Designing a helical minibinder for a C-GCAxxG-C-C family protein

The chemical problem at this site is that oily and charged groups lie side by side. The target, a C-GCAxxG-C-C family protein from Sporomusaceae, presents helices and loops in which hydrophobic side chains mingle with acids, bases and amides. A binder has to cover the nonpolar surface without stranding a charge away from water or from a partner.

The target sequence is: MADAVQQWACERVHQCYWQNDWNCARTQLVLQCEAAQLSLPALWAEAMAGLHGAGGYGAQCGLVEGMLVFLGLQGAMSKESAEEISLRCRDFAAAFESRFGSLLCRKLRPQGFPEDGPSHACEMLTAQAVAFARQWLLAEKLQGKMD

The starting design, a two-helix minibinder of 65 residues, is: NDQEERIKALLAYIILIDKIADILLRKGKEEAKKTGNPDLLKKIVEEAAAILDEFDEYFDEYLKR

The two are predicted to dock like this:
């Protein structure tokens, strides 16, 4: 699965950035919903517009924000409690920080967003984070679903 | 076209692996309940992970064609 999910993420992130012109938060949310076969109302996807490092301020990475929203949607549909959803979000944030070194956009993208082509600067990181999130979900499933 | 078909195949595989994992875990939980052995659940999870790794090998060979 690791190679297949990485290849899928690379192809789909490229489309999301170049064909749809989406930010990292929307890209993460939409692709996780796609892989989970979870229906995503258009308004939810549009609501991600400012969640790329707090509108470009460089705060929490949109690849984290998009996944946290996904976990909330998935949990709500599965009737998880708010506490269970929060714990999964915390565990993902810790795993993301361990894998990528930071939760902060300014740390992950020190060059910022160039005026003429921010999508190219972030595309590889986004694909790696999308694939990482899928692999994390499978590992969580195998570790936690025996009760 | 070939790129679109490749993307669809990759996504279909990702979805299939998740469903196989669900099935293996469900059957393992049923077997552990039937035997009354809670330690069996841990072993079944390890075996499920190994089975999923075998599917990855088959799919990688399929993609090379």
């Amino acid at each position: 699965m690791a190679d297949a999910v990485q290849q899928w993420a690379c192809e789909r992130v490229h489309q999301c950035y170049w064909q749809n012109d989406w930010n990292c938060a929307r890209t993460q949310l939409v692709l996780q919903c796609e892989a989970a076969q979870l229906s995503l109302p258009a308004l939810w996807a549009e609501a991600m517009a400012g969640l790329h490092g707090a509108g470009g301020y460089g705060a929490q990475c949109g690849l984290v924000e998009g996944m946290l929203v996904f976990l909330g949607l998935q949990g709500a549909m599965s009737k998880e409690s708010a506490e269970e959803i929060s714990l999964r979000c915390r565990d993902f944030a810790a795993a993301f920080e361990s894998r990528f070194g930071s939760l902060l956009c300014r740390k992950l993208r020190p060059q910022g967003f160039p005026e003429d082509g921010p999508s190219h600067a972030c595309e590889m990181l986004t694909a790696q984070a999308v694939a990482f999130a899928r692999q994390w979900l499978l590992a969580e499933k195998l570790q936690g679903k025996m009760d | 076209n070939d790129q679109e078909e490749r993307i669809k195949a990759l996504l279909a595989y990702i979805i299939l692996i998740d469903k196989i994992a669900d099935i293996l875990l469900r059957k393992g939980k049923e077997e552990a309940k039937k035997t009354g052995n809670p330690d069996l659940l841990k072993k079944i999870v390890e075996e499920a992970a190994a089975i999923l790794d075998e599917f990855d090998e088959y799919f990688d060979e399929y993609l090379k064609r």

All structures and effects on binding described here come from computation, and none has been measured. Each trial makes one or more replacements in the template, meaning the best binder so far.

Trial 1 makes Ile14Lys, and predicted affinity decreases sharply. In the template, Ile14 on the binder's first helix lies against the target's Val5 and Trp8. The lysine variant cannot be placed reliably on the target, so its contacts are unknown. A likely explanation is that this hydrophobic patch offers nothing to repay a charged amine for the water it would lose.

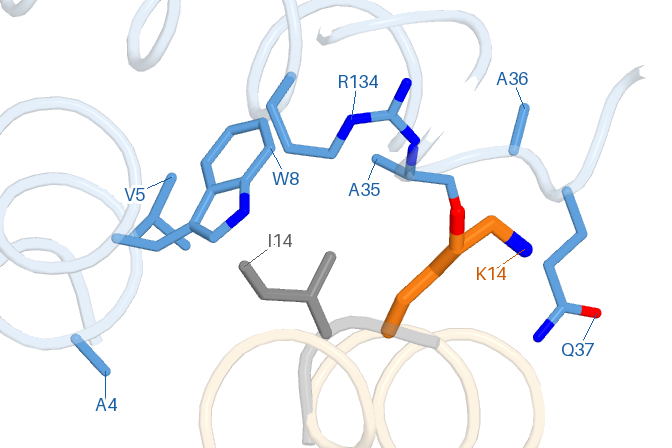
Ile14Lys is shown near the target's Val5 and Trp8, with the old side chain gray, the new one orange and target residues blue. These views use one predicted model apiece and draw its polar contacts as dashes; a bond that most other predictions lack is treated as absent in the text.

Trial 2 combines Leu11Pro and Leu41Phe, with a large decrease in predicted affinity. Leu11, in the first helix, spans the target's Trp8, Glu34 and Ala35, whereas proline keeps only Trp8. The binder's Gln3 also loses its hydrogen bond to target Glu11. On the second helix, Phe41 retains leucine's contact with target Met146 and adds Lys145. Proline lacks a backbone NH and disrupts helices, which makes it a natural suspect, but the pair cannot be separated here.

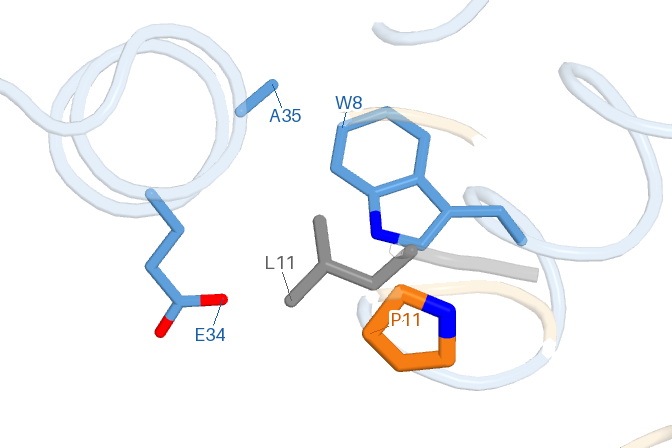
Leu11Pro is shown with the target's Trp8, Glu34 and Ala35.

In trial 3, Asp18Tyr and Asp22Ser together decrease predicted affinity greatly. The two aspartates sit a turn apart on the first helix, and both form salt bridges with the target's Lys141. Neither tyrosine nor serine supplies a negative charge, and the variant has no dependable modelled position. Charge pairing probably helps to anchor this part of the helix, although the bulk of tyrosine may also interfere.

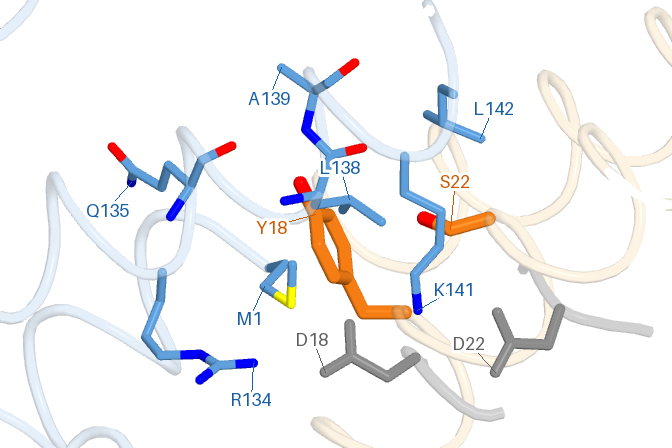
Asp18Tyr and Asp22Ser are laid onto the template's pose, near the target's Arg134, Leu138 and Lys141.

Trial 4 pairs Ala49Arg with Leu52His, and predicted affinity decreases. On the second helix, Ala49 has no consistent target contact, and Leu52 only grazes the target's Leu138 and Leu142. Arg49 now reaches Leu142, and His52 settles against Leu138. These closer contacts bring polar groups up to hydrocarbon side chains that cannot hydrogen-bond with them, which may explain the loss.

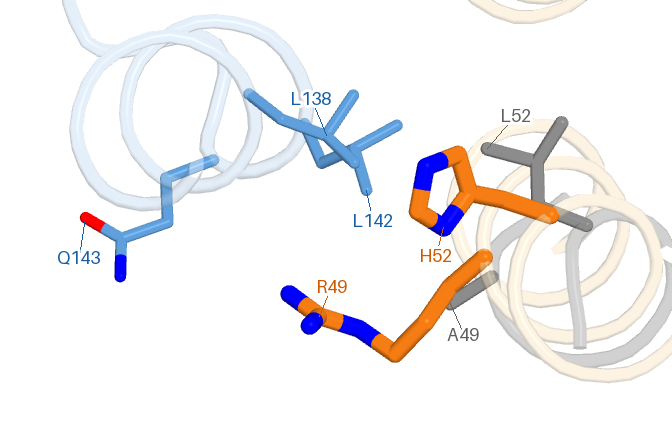
Ala49Arg and Leu52His are shown with the target's Leu138, Leu142 and Gln143.

With Leu25Val in trial 5, predicted affinity increases. Leu25, in the first helix, rests against the target's Lys141, Leu142 and Lys145, while the shorter valine only brushes Lys141 and Leu142. Meanwhile the binder's Leu41 gains a contact with target Gly144. The smaller side chain may leave room for the target's terminal loop to settle against the second helix. Val25 is carried forward in the new template.

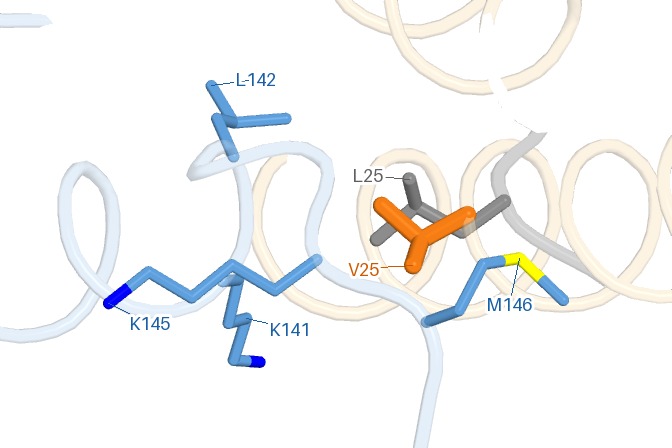
Leu25Val is shown with the target's Lys141, Leu142, Lys145 and Met146.

Trial 6 introduces Ile7Lys, which decreases predicted affinity. Ile7, early in the first helix, lies against the target's Glu11 and Arg12, and lysine keeps only Glu11. The binder's Arg6 gains a salt bridge to that glutamate, but its Gln3 and Asp56 lose hydrogen bonds to the target. Charged residues have hydrocarbon stems, and isoleucine probably suits these better than a lysine that brings positive charge toward target Arg12.

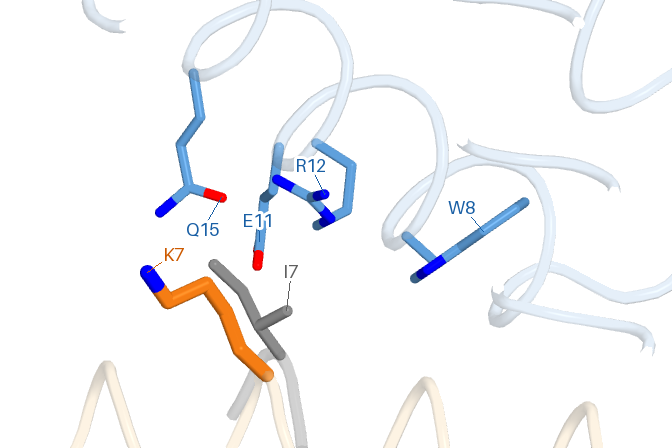
Ile7Lys is shown with the target's Trp8, Glu11, Arg12 and Gln15.

Predicted affinity decreases with Asp22Met in trial 7. Aspartate both lies against the target's Lys141 and forms a salt bridge with it, whereas methionine makes only glancing contact with Lys141 and Asp147. The binder's Leu41 also leaves target Gly144. This replacement stands alone, so it supports the inference from trial 3 that position 22 benefits from a negative charge.

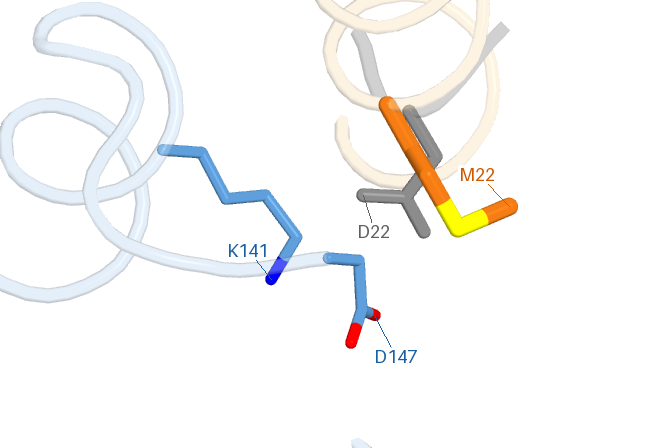
Asp22Met is shown with the target's Lys141 and Asp147.

Trial 8 makes Leu41Tyr and Ala49Ile, both on the second helix, and the result is a decrease in predicted affinity. Tyrosine meets the target's Gly144 and Met146 just as leucine does, and isoleucine, like alanine, only skims target Leu142. The binder's Lys29 even gains a hydrogen bond to the backbone of target Lys145. The contacts do not explain this loss.

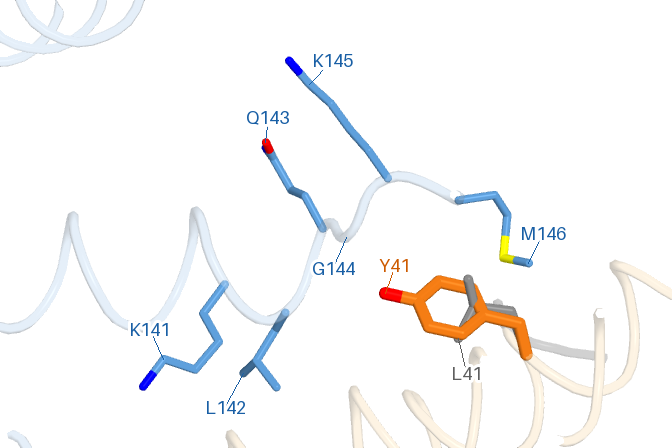
Leu41Tyr is shown beside the target's Gly144, Lys145 and Met146.

In trial 9, Lys29Gln decreases predicted affinity. Lys29, late in the first helix, has only faint contact with the target's Lys145 and Met146. Glutamine lies more firmly against Lys145, but the binder's Leu41 loses target Gly144. A small shift of the loop may be responsible, or perhaps the removal of a positive charge near the target's acidic end at Asp147.

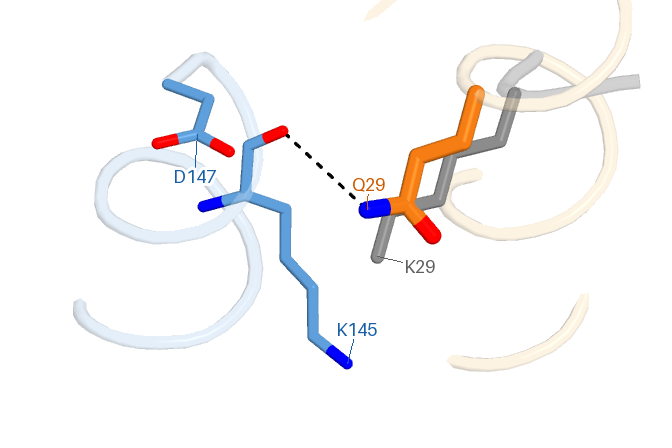
Lys29Gln is shown with the target's Lys145 and Asp147.

Trial 10 joins Arg6Val to Asp56Glu, and predicted affinity decreases steeply. Arg6, on the first helix, hydrogen-bonds to the target's Gln7, which valine can do no more than graze. Asp56, on the second, hydrogen-bonds to the backbone of target Met1. Glutamate still touches Met1 but loses the bond, so even a replacement that preserves charge can change the geometry. Either missing hydrogen bond, or both, could contribute.

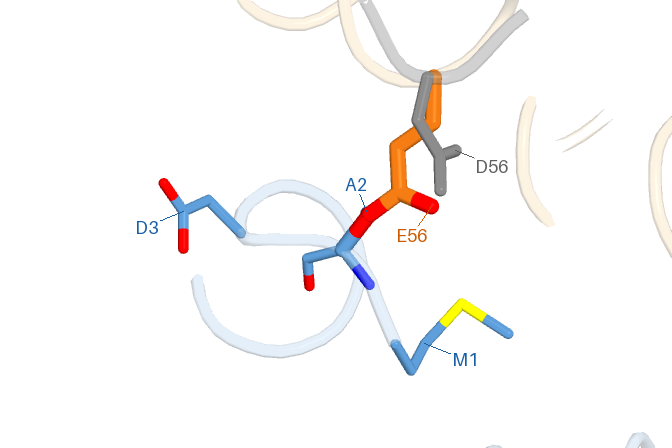
Asp56Glu is shown with the target's Met1, Ala2 and Asp3.

Tyr13Ile, in trial 11, brings a large decrease in predicted affinity. The ring of Tyr13, on the first helix, covers the target's Ala4, which isoleucine scarcely reaches. The binder's Phe59 loses its contact with Ala4 as well, and new polar contacts from its Arg6 and Asp56 do not compensate. A flat ring at position 13 may help to organize the neighboring side chains in a way that a branched one cannot.

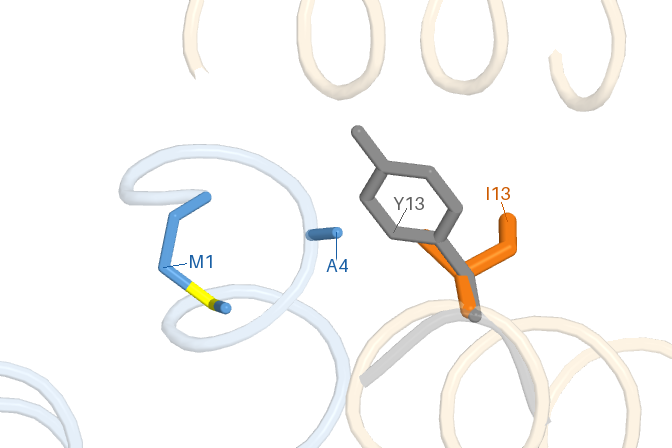
Tyr13Ile is shown with the target's Met1 and Ala4.

Trial 12 combines Lys19His and Pro38Val, and predicted affinity decreases. Lys19, in the first helix, donates a hydrogen bond to the target's Gln37, while the shorter histidine finds no lasting partner. Position 38, on the second helix, stays at the fringe of target Met146 with either residue. The lost hydrogen bond is the visible change, but replacing proline could also alter the binder's own shape.

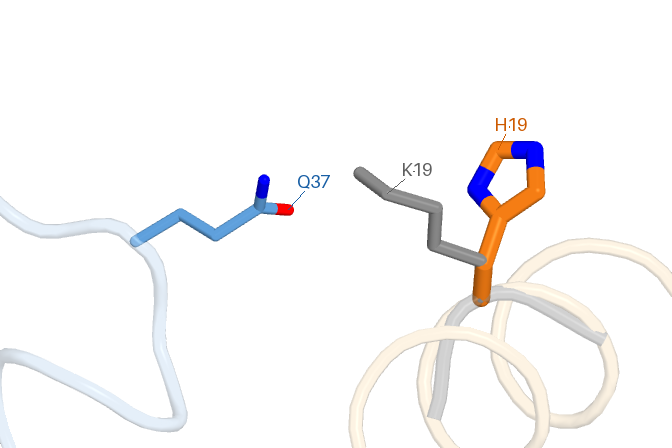
Lys19His is shown with the target's Gln37.

For Leu10Thr with Phe59Leu, in trial 13, the decrease in predicted affinity is large. Threonine keeps the first-helix leucine's contacts with the target's Ala4, Gln7 and Trp8, though it is smaller and more polar. On the second helix, Leu59 nearly loses the contact that phenylalanine makes with Ala4. The binder's Arg6 also trades its hydrogen bond to target Gln7 for a salt bridge to Glu11. Together the replacements probably leave too little nonpolar cover around the target's Ala4.

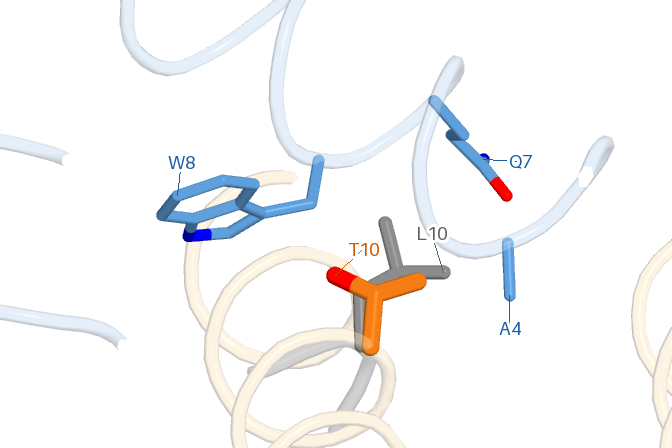
Leu10Thr is shown with the target's Ala4, Gln7 and Trp8.

Trial 14 makes Tyr13His and Asp60Met, and predicted affinity increases. Histidine keeps a flat ring at position 13 but touches the target's Ala4 only lightly. On the second helix, Asp60 sits close to the like charge of target Asp3. Methionine removes that repulsion and lies along the target's Asp3, Ala4 and Gln7. This is a plausible source of the gain, although neither replacement is tested alone. His13 and Met60 both join Val25 in the template.

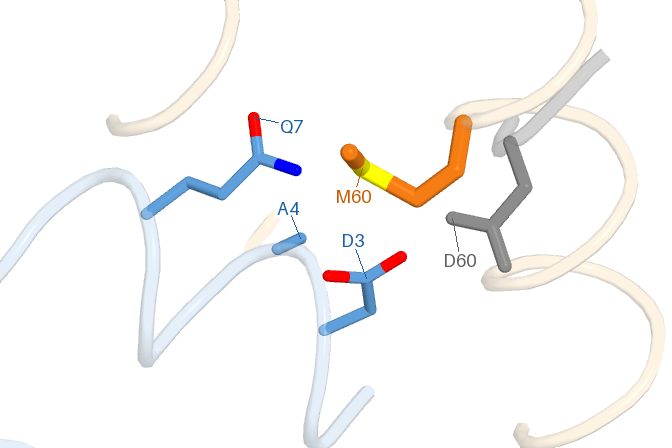
Asp60Met is shown with the target's Asp3, Ala4 and Gln7.

In trial 15, Leu10Ser and Leu41Tyr decrease predicted affinity sharply. Of leucine's partners at position 10, serine keeps the target's Trp8 and gives up Ala4 and Gln7. In this template Leu41 meets the target's Gly144, Lys145 and Met146, and tyrosine loses Lys145. The binder's Val45 also leaves target Gly144. The fit appears to loosen at both ends of the interface.

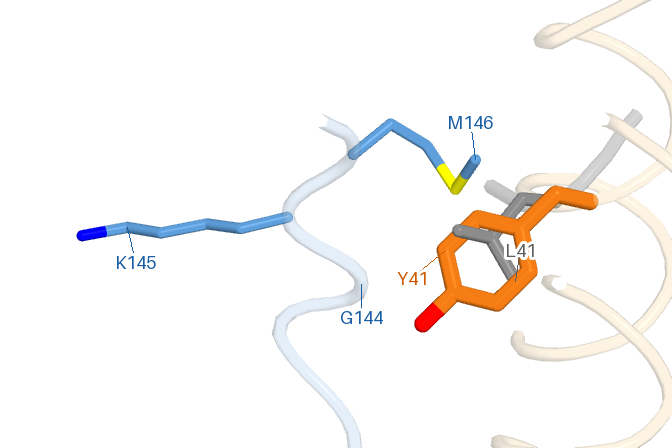
Leu41Tyr is shown with the target's Gly144, Lys145 and Met146.

Trial 16 makes Leu10Ser alone, and predicted affinity decreases, though less than in trial 15. Serine again keeps only the target's Trp8, and the binder's Gln3 and Arg6 lose their hydrogen bonds to target Glu11 and Gln7. Leucine therefore seems both to fill space and to support nearby polar contacts. The comparison also suggests that Tyr41 adds a cost of its own in trial 15.

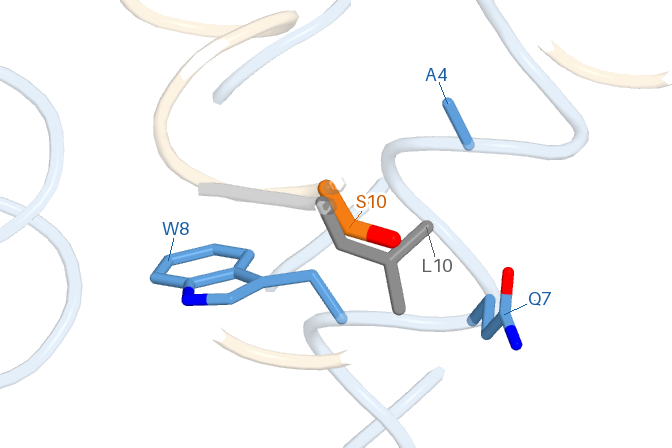
Leu10Ser is shown with the target's Ala4, Gln7 and Trp8.

Trial 17 introduces Leu41Ile, and a decrease in predicted affinity follows. Leucine contacts the target's Gly144, Lys145 and Met146, but its isomer holds no stable contact with the target. The binder's Ala32 and Val45 also lose touch with target Met146 and Gly144, respectively. Isoleucine branches closer to the backbone, so shape, beyond hydrophobicity alone, probably governs the fit against this loop.

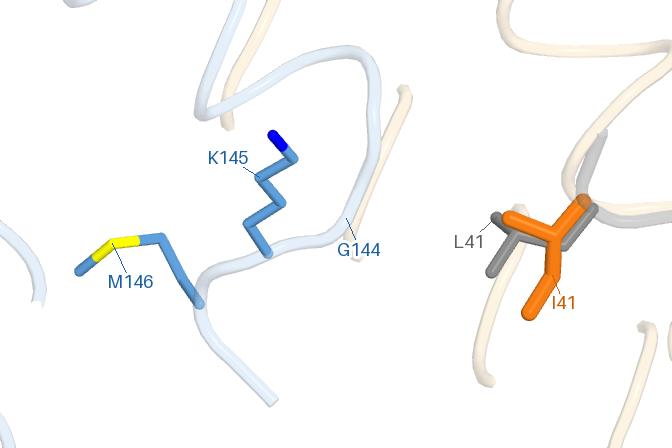
Leu41Ile is shown with the target's Gly144, Lys145 and Met146.

The best design overall is the template from trial 14, carrying Tyr13His, Leu25Val and Asp60Met. Its predicted affinity shows a large increase over the starting design, and its interface is modelled with confidence.

Its sequence is: NDQEERIKALLAHIILIDKIADILVRKGKEEAKKTGNPDLLKKIVEEAAAILDEFDEYFMEYLKR

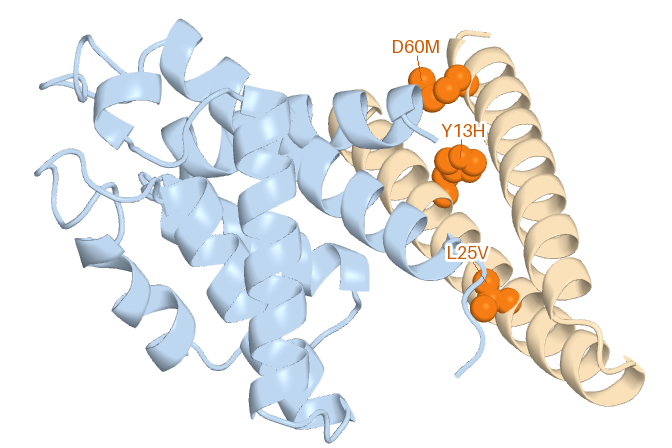
The whole final complex is shown with the target pale blue, the binder pale orange and the side chains that differ from the start as orange spheres.

The predictions favor a nonpolar stripe of Ile7, Leu10, Leu11 and Ile14 on the binder's first helix, laid across the target's Trp8 and its neighbors. Around the target's Ala4, they favor the binder's Phe59 and the combination of His13 with an uncharged Met60, which also suits target Asp3. The favored polar contacts run from the binder's Asp18 and Asp22 to target Lys141, from Asp18 also to target Arg134, from Arg6 to target Gln7, and from Asp56 to the backbone of target Met1. At the target's terminal loop, the binder does best with a compact Val25 and with leucine at position 41. Evidence from single replacements is firmest for binder positions 7, 10, 13, 14, 22, 25, 29 and 41, while the rest relies on paired changes.

The predictions argue against charge, small polar side chains or proline in the nonpolar stripe, isoleucine at binder position 13, and giving up the charge at 22 or 29. They also disfavor polar groups against the target's Leu138 and Leu142, and aromatic rings or isoleucine at binder position 41. Throughout the site, they favor side chains matched in shape and charge over those that merely add contact.